# Stepwise mutation of a nanobody against a MoaD/ThiS family protein

The target was a MoaD/ThiS family protein from Myxococcia.

Target sequence: MCWQTWRTILKVKASFFGPIKRPWPEQSRQLEVGEGCTVEQLLSGLGYSPQDMRRVAVVRNGKRASLGTGLEEGDDLRFVLLAGGG

Starting nanobody, numbered sequentially along the chain: QVQLQESGGGLVQAGGSLRVSCAASGRTSRIKSMAWFRQAPGKEREFLAAMMNRGVRLYGDSVRGRFTISRDYAKNSVDLQLDGLRPEDTAVYYCAAKAKPLWNLGYEDFDYWGQGTQVTVSS

The predicted pose of the binder on its target:
Amino acid sequence: MCWQTWRTILKVKASFFGPIKRPWPEQSRQLEVGEGCTVEQLLSGLGYSPQDMRRVAVVRNGKRASLGTGLEEGDDLRFVLLAGGG
Amino acid sequence: QVQLQESGGGLVQAGGSLRVSCAASGRTSRIKSMAWFRQAPGKEREFLAAMMNRGVRLYGDSVRGRFTISRDYAKNSVDLQLDGLRPEDTAVYYCAAKAKPLWNLGYEDFDYWGQGTQVTVSS
């Protein structure tokens, strides 16, 4: 999977919006991940559980994306908590 | 438990490079993520970079593009390559490790710390 490779490293930006657990205090940070990494695998690497992931919508480069979406160099990922009230 | 030992610090001129290493020993299978921090005199410890689960890496804003974190799985070490060094990078550089998944990168959330290695950048 993406964490096993010494080959290609991708740079992506990750931002977390709303009352969601954050892996850092700032709203956004640049991350490095391995080629072939999906959104789900990135979140797993940051310590999110499957239950946490079910409560998060992902917007990739301005468009809604799935957890199975493959990441690419320069991706802008925005994670938004799917609020229970709505 | 886990012991962390930093090495590779020293004196370097502005624009130069250094590589600092963090060797982990003891019950290292408990380590889920490792990070580098630094602390300049009179300042709080500052997050620099982390190597998290699945090889996910991240960097603090002040060092993005200049510092590179890497892992040597055979040595259970995490290295930080410091490029484009500036006098304001002068600090003690600390290695830290966390036994649980990383949800917060504040220094209070790390379980194990090295004693630090001095990096001094002359103008």

All structures and mutational effects were computed, and none was measured by experiment.

## Step 1. V56->L

With V56->L in place, the binder was predicted to bind far worse than the starting design. In CDR2, V56 had rested against the target's helical residues L42 and G45, whereas the mutant could not be placed reliably on the target. Leucine is also hydrophobic but reaches further, so it may have been too long for this site.

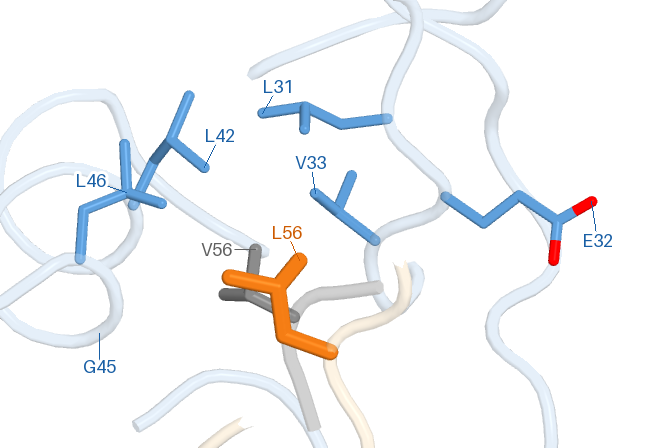
V56->L near target L31, V33, L42, G45 and L46, with the old side chain in gray, the new one in orange and target residues in blue. Here and below, any dashes link polar atoms that lie close in one sampled model; the text follows the consensus of the predictions, so the two can differ.

## Step 2. M52->I

The M52->I mutant looked like a large setback in predicted binding. M52, also in CDR2, had lain against target L46, and its replacement left no trustworthy model of the complex. A flexible, unbranched methionine may fit against this helix in a way that β-branched isoleucine cannot.

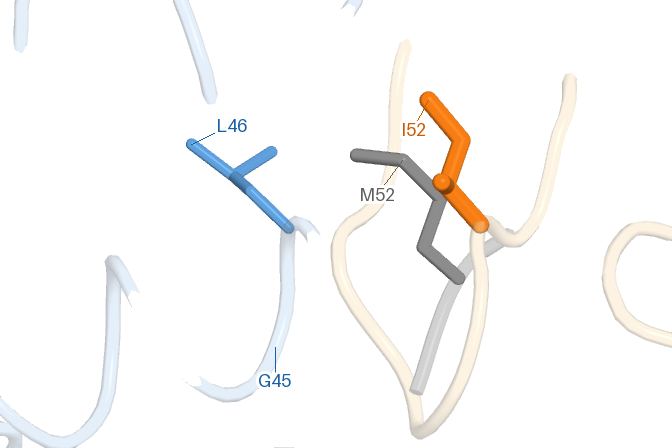
M52->I beside target G45 and L46.

## Step 3. Y59->D

With Y59->D, the binder ranked far below the starting design in the calculations. The CDR2 tyrosine had contacted and hydrogen-bonded to target E32, and had made a backbone hydrogen bond to target R29. The mutant had no dependable binding mode, plausibly because aspartate removed the ring and brought a negative charge close to the acidic E32.

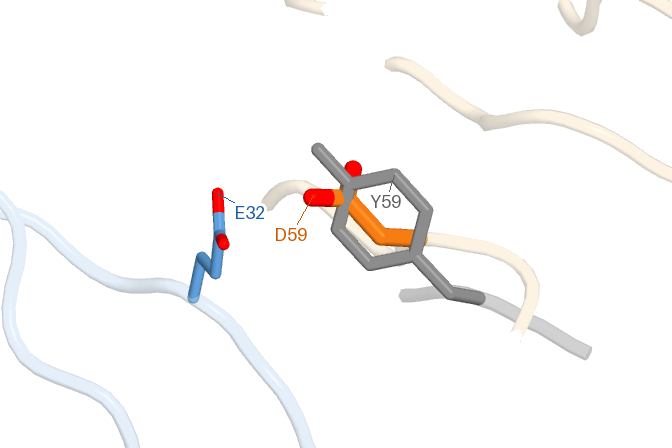
Y59->D beside target E32.

## Step 4. R54->G and N104->G

Together, R54->G and N104->G left the computed affinity about unchanged. In CDR2, R54 had hydrogen-bonded to target S44 and leaned on S44 and G45, while glycine only grazed target C2, W3 and W6. Position 104 in CDR3 remained marginal, and binder W103 gained a contact with target R22. The arginine's contacts therefore seemed dispensable, unless the second mutation offset their loss. The pair was not kept.

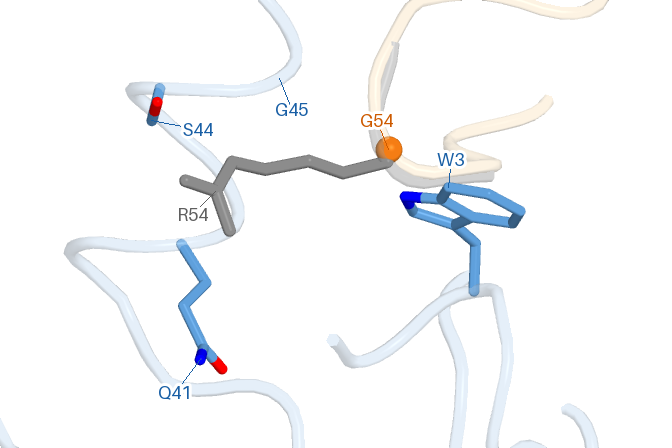
R54->G with target W3, Q41, S44 and G45.

## Step 5. W103->I

Following W103->I, the target was expected to be bound about as well as by the starting design. The CDR3 tryptophan had spanned target loop residues K21, G47 and Y48, of which isoleucine reached only G47. A smaller hydrophobic side chain apparently sufficed, although the contacts did not explain why the reduced coverage cost so little. W103 was retained.

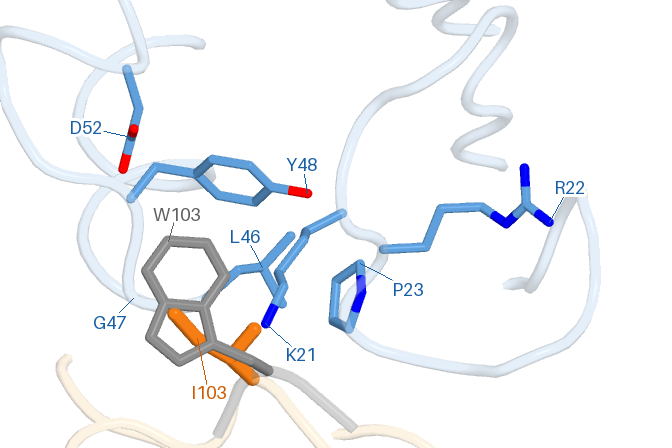
W103->I among target K21, R22, P23, G47 and Y48.

## Step 6. G55->Y and L58->H

The CDR2 mutations G55->Y and L58->H rendered the modelled binding far weaker. G55 had only brushed target W3 and E32, while L58 had sat against target W24, R29 and L31. No reliable complex emerged for the mutant. Tyrosine may have crowded the loop, or histidine may have been too polar for the patch around target L31, but the two effects could not be separated. The starting design remained the best design so far.

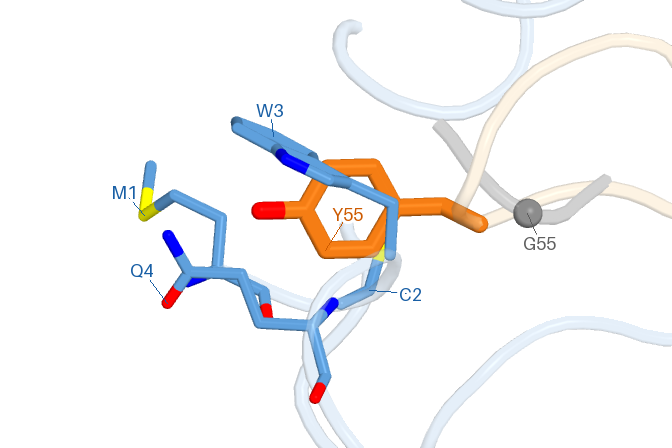
G55->Y, with the variant laid onto the earlier design's pose, near target M1, C2, W3 and Q4.

## Step 7. L58->V and G106->M

With L58->V and G106->M in place, the binder was predicted to bind better, and it became the best design so far. V58 preserved the contacts with target W24, R29 and L31 using a smaller hydrophobic group. In CDR3, M106 lightly touched target P25, where glycine had made no lasting contact. Binder D61 gained a salt bridge with target R29, while binder R57 lost its contact with target I9 and binder Y59 its backbone hydrogen bond to R29. Neither mutation was tested alone, so the gain could be assigned only to the pair.

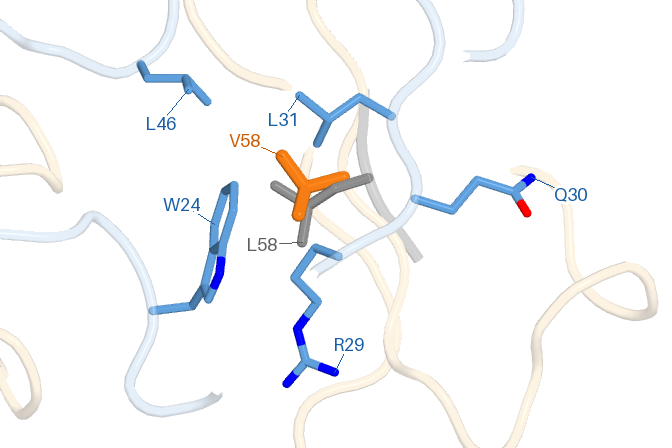
L58->V with target W24, R29, Q30, L31 and L46.

## Step 8. N53->G

The N53->G mutant looked like an improvement in predicted binding and was carried forward. This CDR2 position stopped packing against target G45 but kept its main-chain hydrogen bond to that residue. Binder Y59 regained its backbone bond to target R29, binder L105 formed a main-chain bond with target P23, and the salt bridge from binder D61 disappeared. Glycine's conformational freedom may have let the loops settle more favorably.

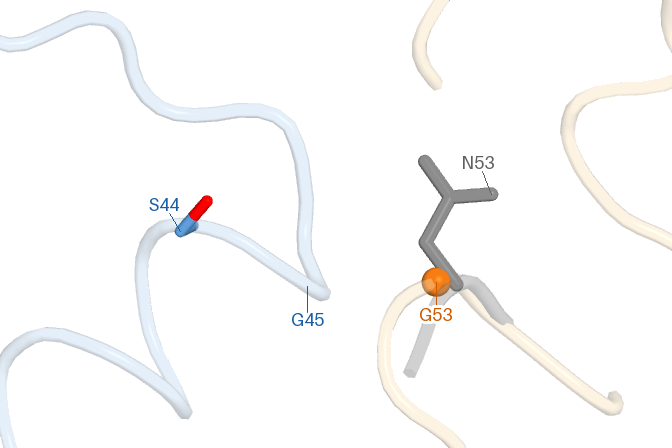
N53->G beside target S44 and G45.

## Step 9. G53->H

With G53->H, the binder was computed to rank below the best design so far, so glycine stayed. Histidine maintained the main-chain hydrogen bond with target G45, but binder Y59 again lost its backbone bond to target R29. Both asparagine and histidine thus fared worse than glycine, suggesting that this position worked through its backbone and that these side chains were a hindrance.

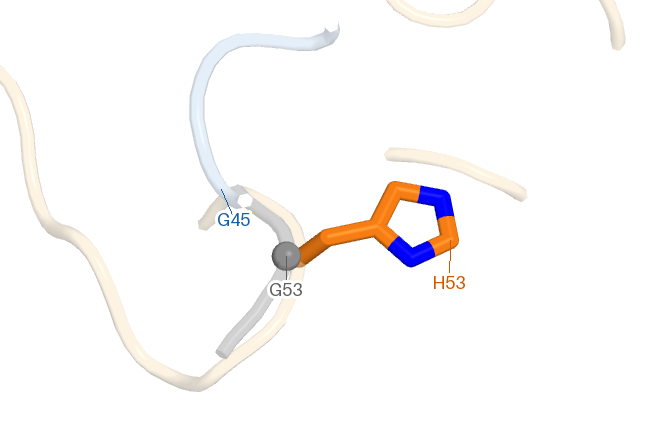
G53->H beside target G45.

## Step 10. P101->S and N104->G

The CDR3 mutations P101->S and N104->G raised the predicted affinity, and both were kept. Neither position engaged the target much. P101 had skimmed target G47 and serine made no persistent contact, while position 104 went from grazing target R22 and P23 to grazing P23 alone.

The larger change was at binder L102, which now lay against target G45, L46 and G47. Removing a proline and adding a glycine may have loosened the loop enough for this leucine to reach the end of the helix. N104->G had been part of a neutral pair in step 4, but its partner and background differed there, so neither mutation could be credited alone.

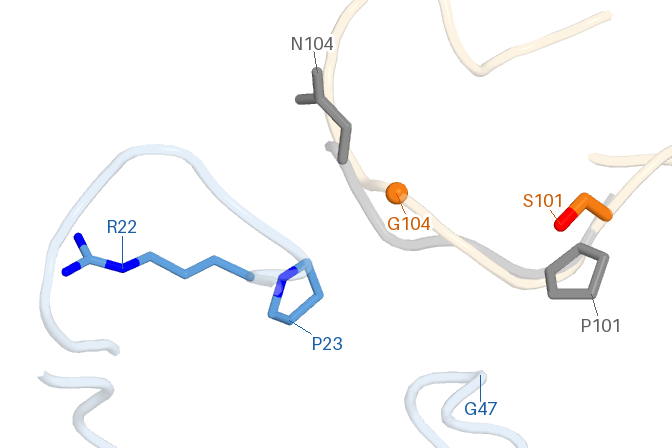
N104->G and P101->S near target R22, P23 and G47.

## Step 11. W103->D

Following W103->D, the target was expected to be bound far more weakly than by the best design so far. W103 had by then covered target K21, R22, P23, G47 and Y48, whereas aspartate held no stable contact. Binder L102 gained target P23 and Y48 but left G45. Since isoleucine had been tolerated in the starting design, the penalty probably reflected a charge replacing a hydrophobic group more than the loss of the ring itself.

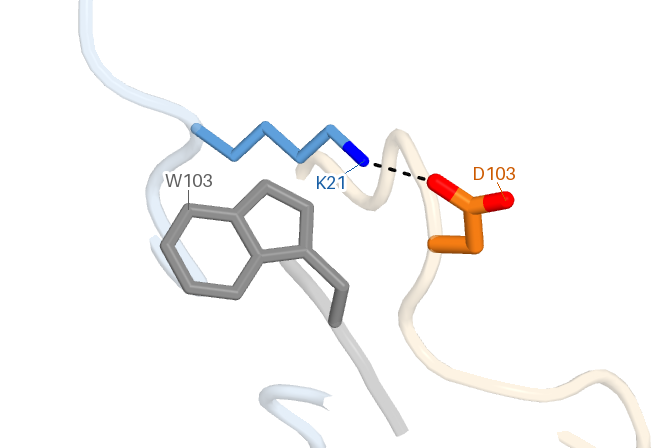
W103->D near target K21, with the old binder laid onto the new pose.

## Step 12. V56->T

V56->T rendered the modelled binding weaker and was not adopted. In the best design so far, V56 sat against target V33 and L42, while threonine made only glancing contact with target E32, V33 and L46. Threonine has nearly the shape of valine but swaps a methyl for a hydroxyl, which presumably suited this nonpolar site poorly. Together with step 1, this suggested that both size and polarity mattered.

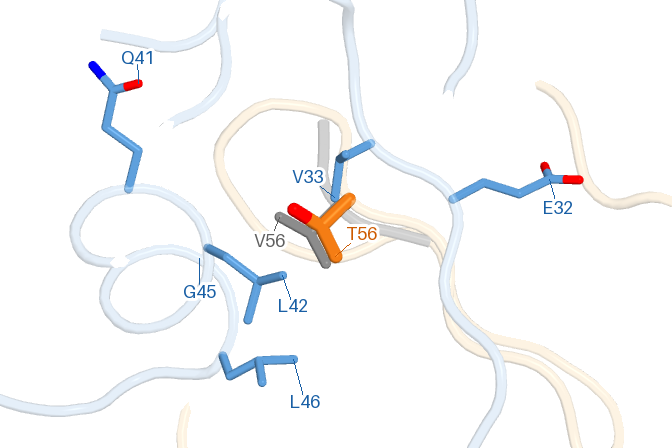
V56->T among target E32, V33, L42, G45 and L46.

## Step 13. W103->D and Y107->E

With W103->D and Y107->E in CDR3, the binder was predicted to bind far worse than the best design so far. D103 formed a salt bridge with target K21 but gave up the tryptophan's other contacts, and binder L102 lost target G45. Position 107 had no consistent contact before or after. W103->D alone had already caused a large loss, and the new ion pair apparently did not replace the broad hydrophobic contact.

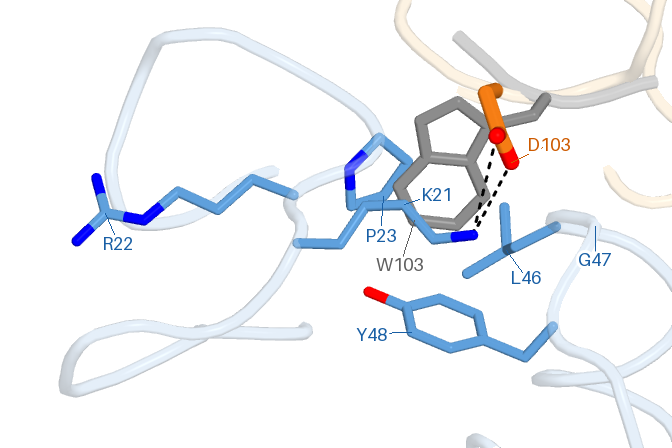
W103->D with target K21, R22, P23, L46, G47 and Y48.

## Step 14. M52->L

The M52->L mutant looked like a setback in computed binding, and methionine was retained. Leucine only brushed target G45 and L46, where methionine had packed against L46. Binder V56 gained target L31, but binder V58 lost target W24, binder L102 lost target G45, and binder Y59 lost its main-chain bond with target Q30. As with isoleucine, a branched side chain seemed to fit poorly, here with effects across the interface.

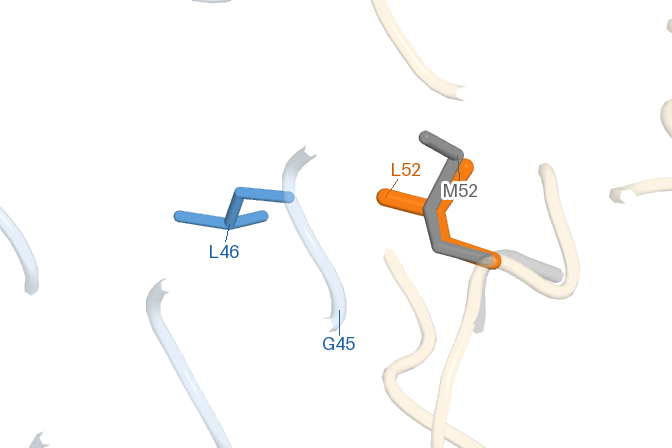
M52->L beside target G45 and L46.

## Step 15. V56->T and W103->D

With V56->T and W103->D, the binder ranked far below the best design so far in predicted affinity. T56 contacted target L31 instead of V33 and L42, and D103 scarcely reached target K21. The binder shifted, bringing its Y107 onto target P25 but separating its L102 from target G45 and L46 and breaking the main-chain bond between its Y59 and target Q30. Each mutation had been unfavorable alone, and the new pose did not rescue them.

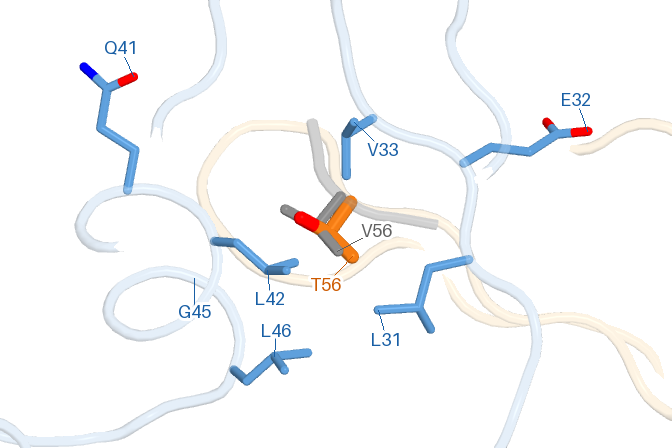
V56->T among target L31, V33, L42, G45 and L46.

## Step 16. M52->L and W103->D

Combining M52->L with W103->D sharply lowered the computed affinity, and neither was kept. L52 made only faint contact with target G45 and L46, and D103 found no steady partner. Binder R57 no longer packed against target E32, and binder Y59 lost its hydrogen bonds to target Q30 and E32. The result agreed with the single mutants, and suggested that weakening these hydrophobic contacts also loosened CDR2 from the target strand.

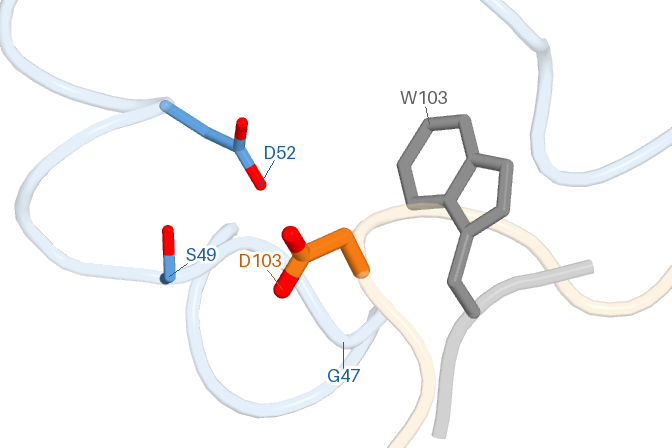
W103->D near target G47, S49 and D52, with the old binder laid onto the new pose.

## Final design and the target's preferences

The best design overall came from step 10 and carried N53->G, L58->V, P101->S, N104->G and G106->M. It was predicted to bind far better than the starting design, and its interface was modelled with confidence.

Final sequence: QVQLQESGGGLVQAGGSLRVSCAASGRTSRIKSMAWFRQAPGKEREFLAAMMGRGVRVYGDSVRGRFTISRDYAKNSVDLQLDGLRPEDTAVYYCAAKAKSLWGLMYEDFDYWGQGTQVTVSS

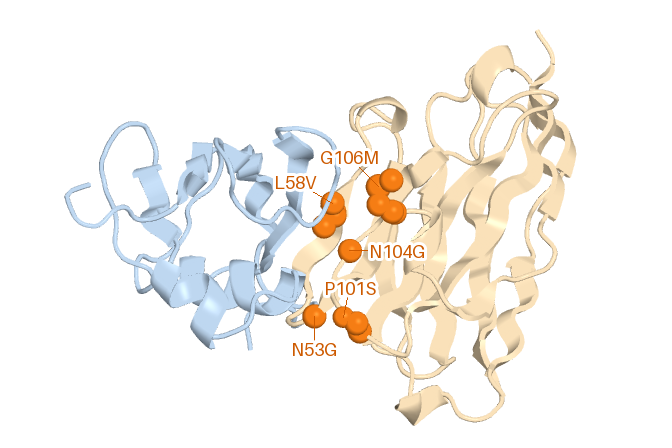
The final complex, with the target in pale blue, the binder in pale orange and side chains that differ from the start as orange spheres.

The predictions favored a CDR2 that paired with the target's strand while covering the adjacent helix. Binder R57 and Y59 made main-chain hydrogen bonds with target E32 and Q30, respectively, and their positive charge and aromatic hydroxyl complemented E32. Binder F47 lay against target R29. The preferred hydrophobic groups were an unbranched methionine at 52 against target L46 and a compact valine at 56 against target V33 and L42, while valine at 58 sufficed for target W24, R29 and L31. Glycine was favored at 53, where the backbone bonded to target G45.

In CDR3, the predictions favored hydrophobic coverage: binder L102 on target G45 to G47, binder W103 across the loops bearing target P23 and Y48, and binder L105 and M106 on target W24 and P25. They disfavored aspartate at binder positions 59 and 103, branched residues at 52, asparagine or histidine at 53, a longer or more polar residue at 56, and the combination of Y55 with H58.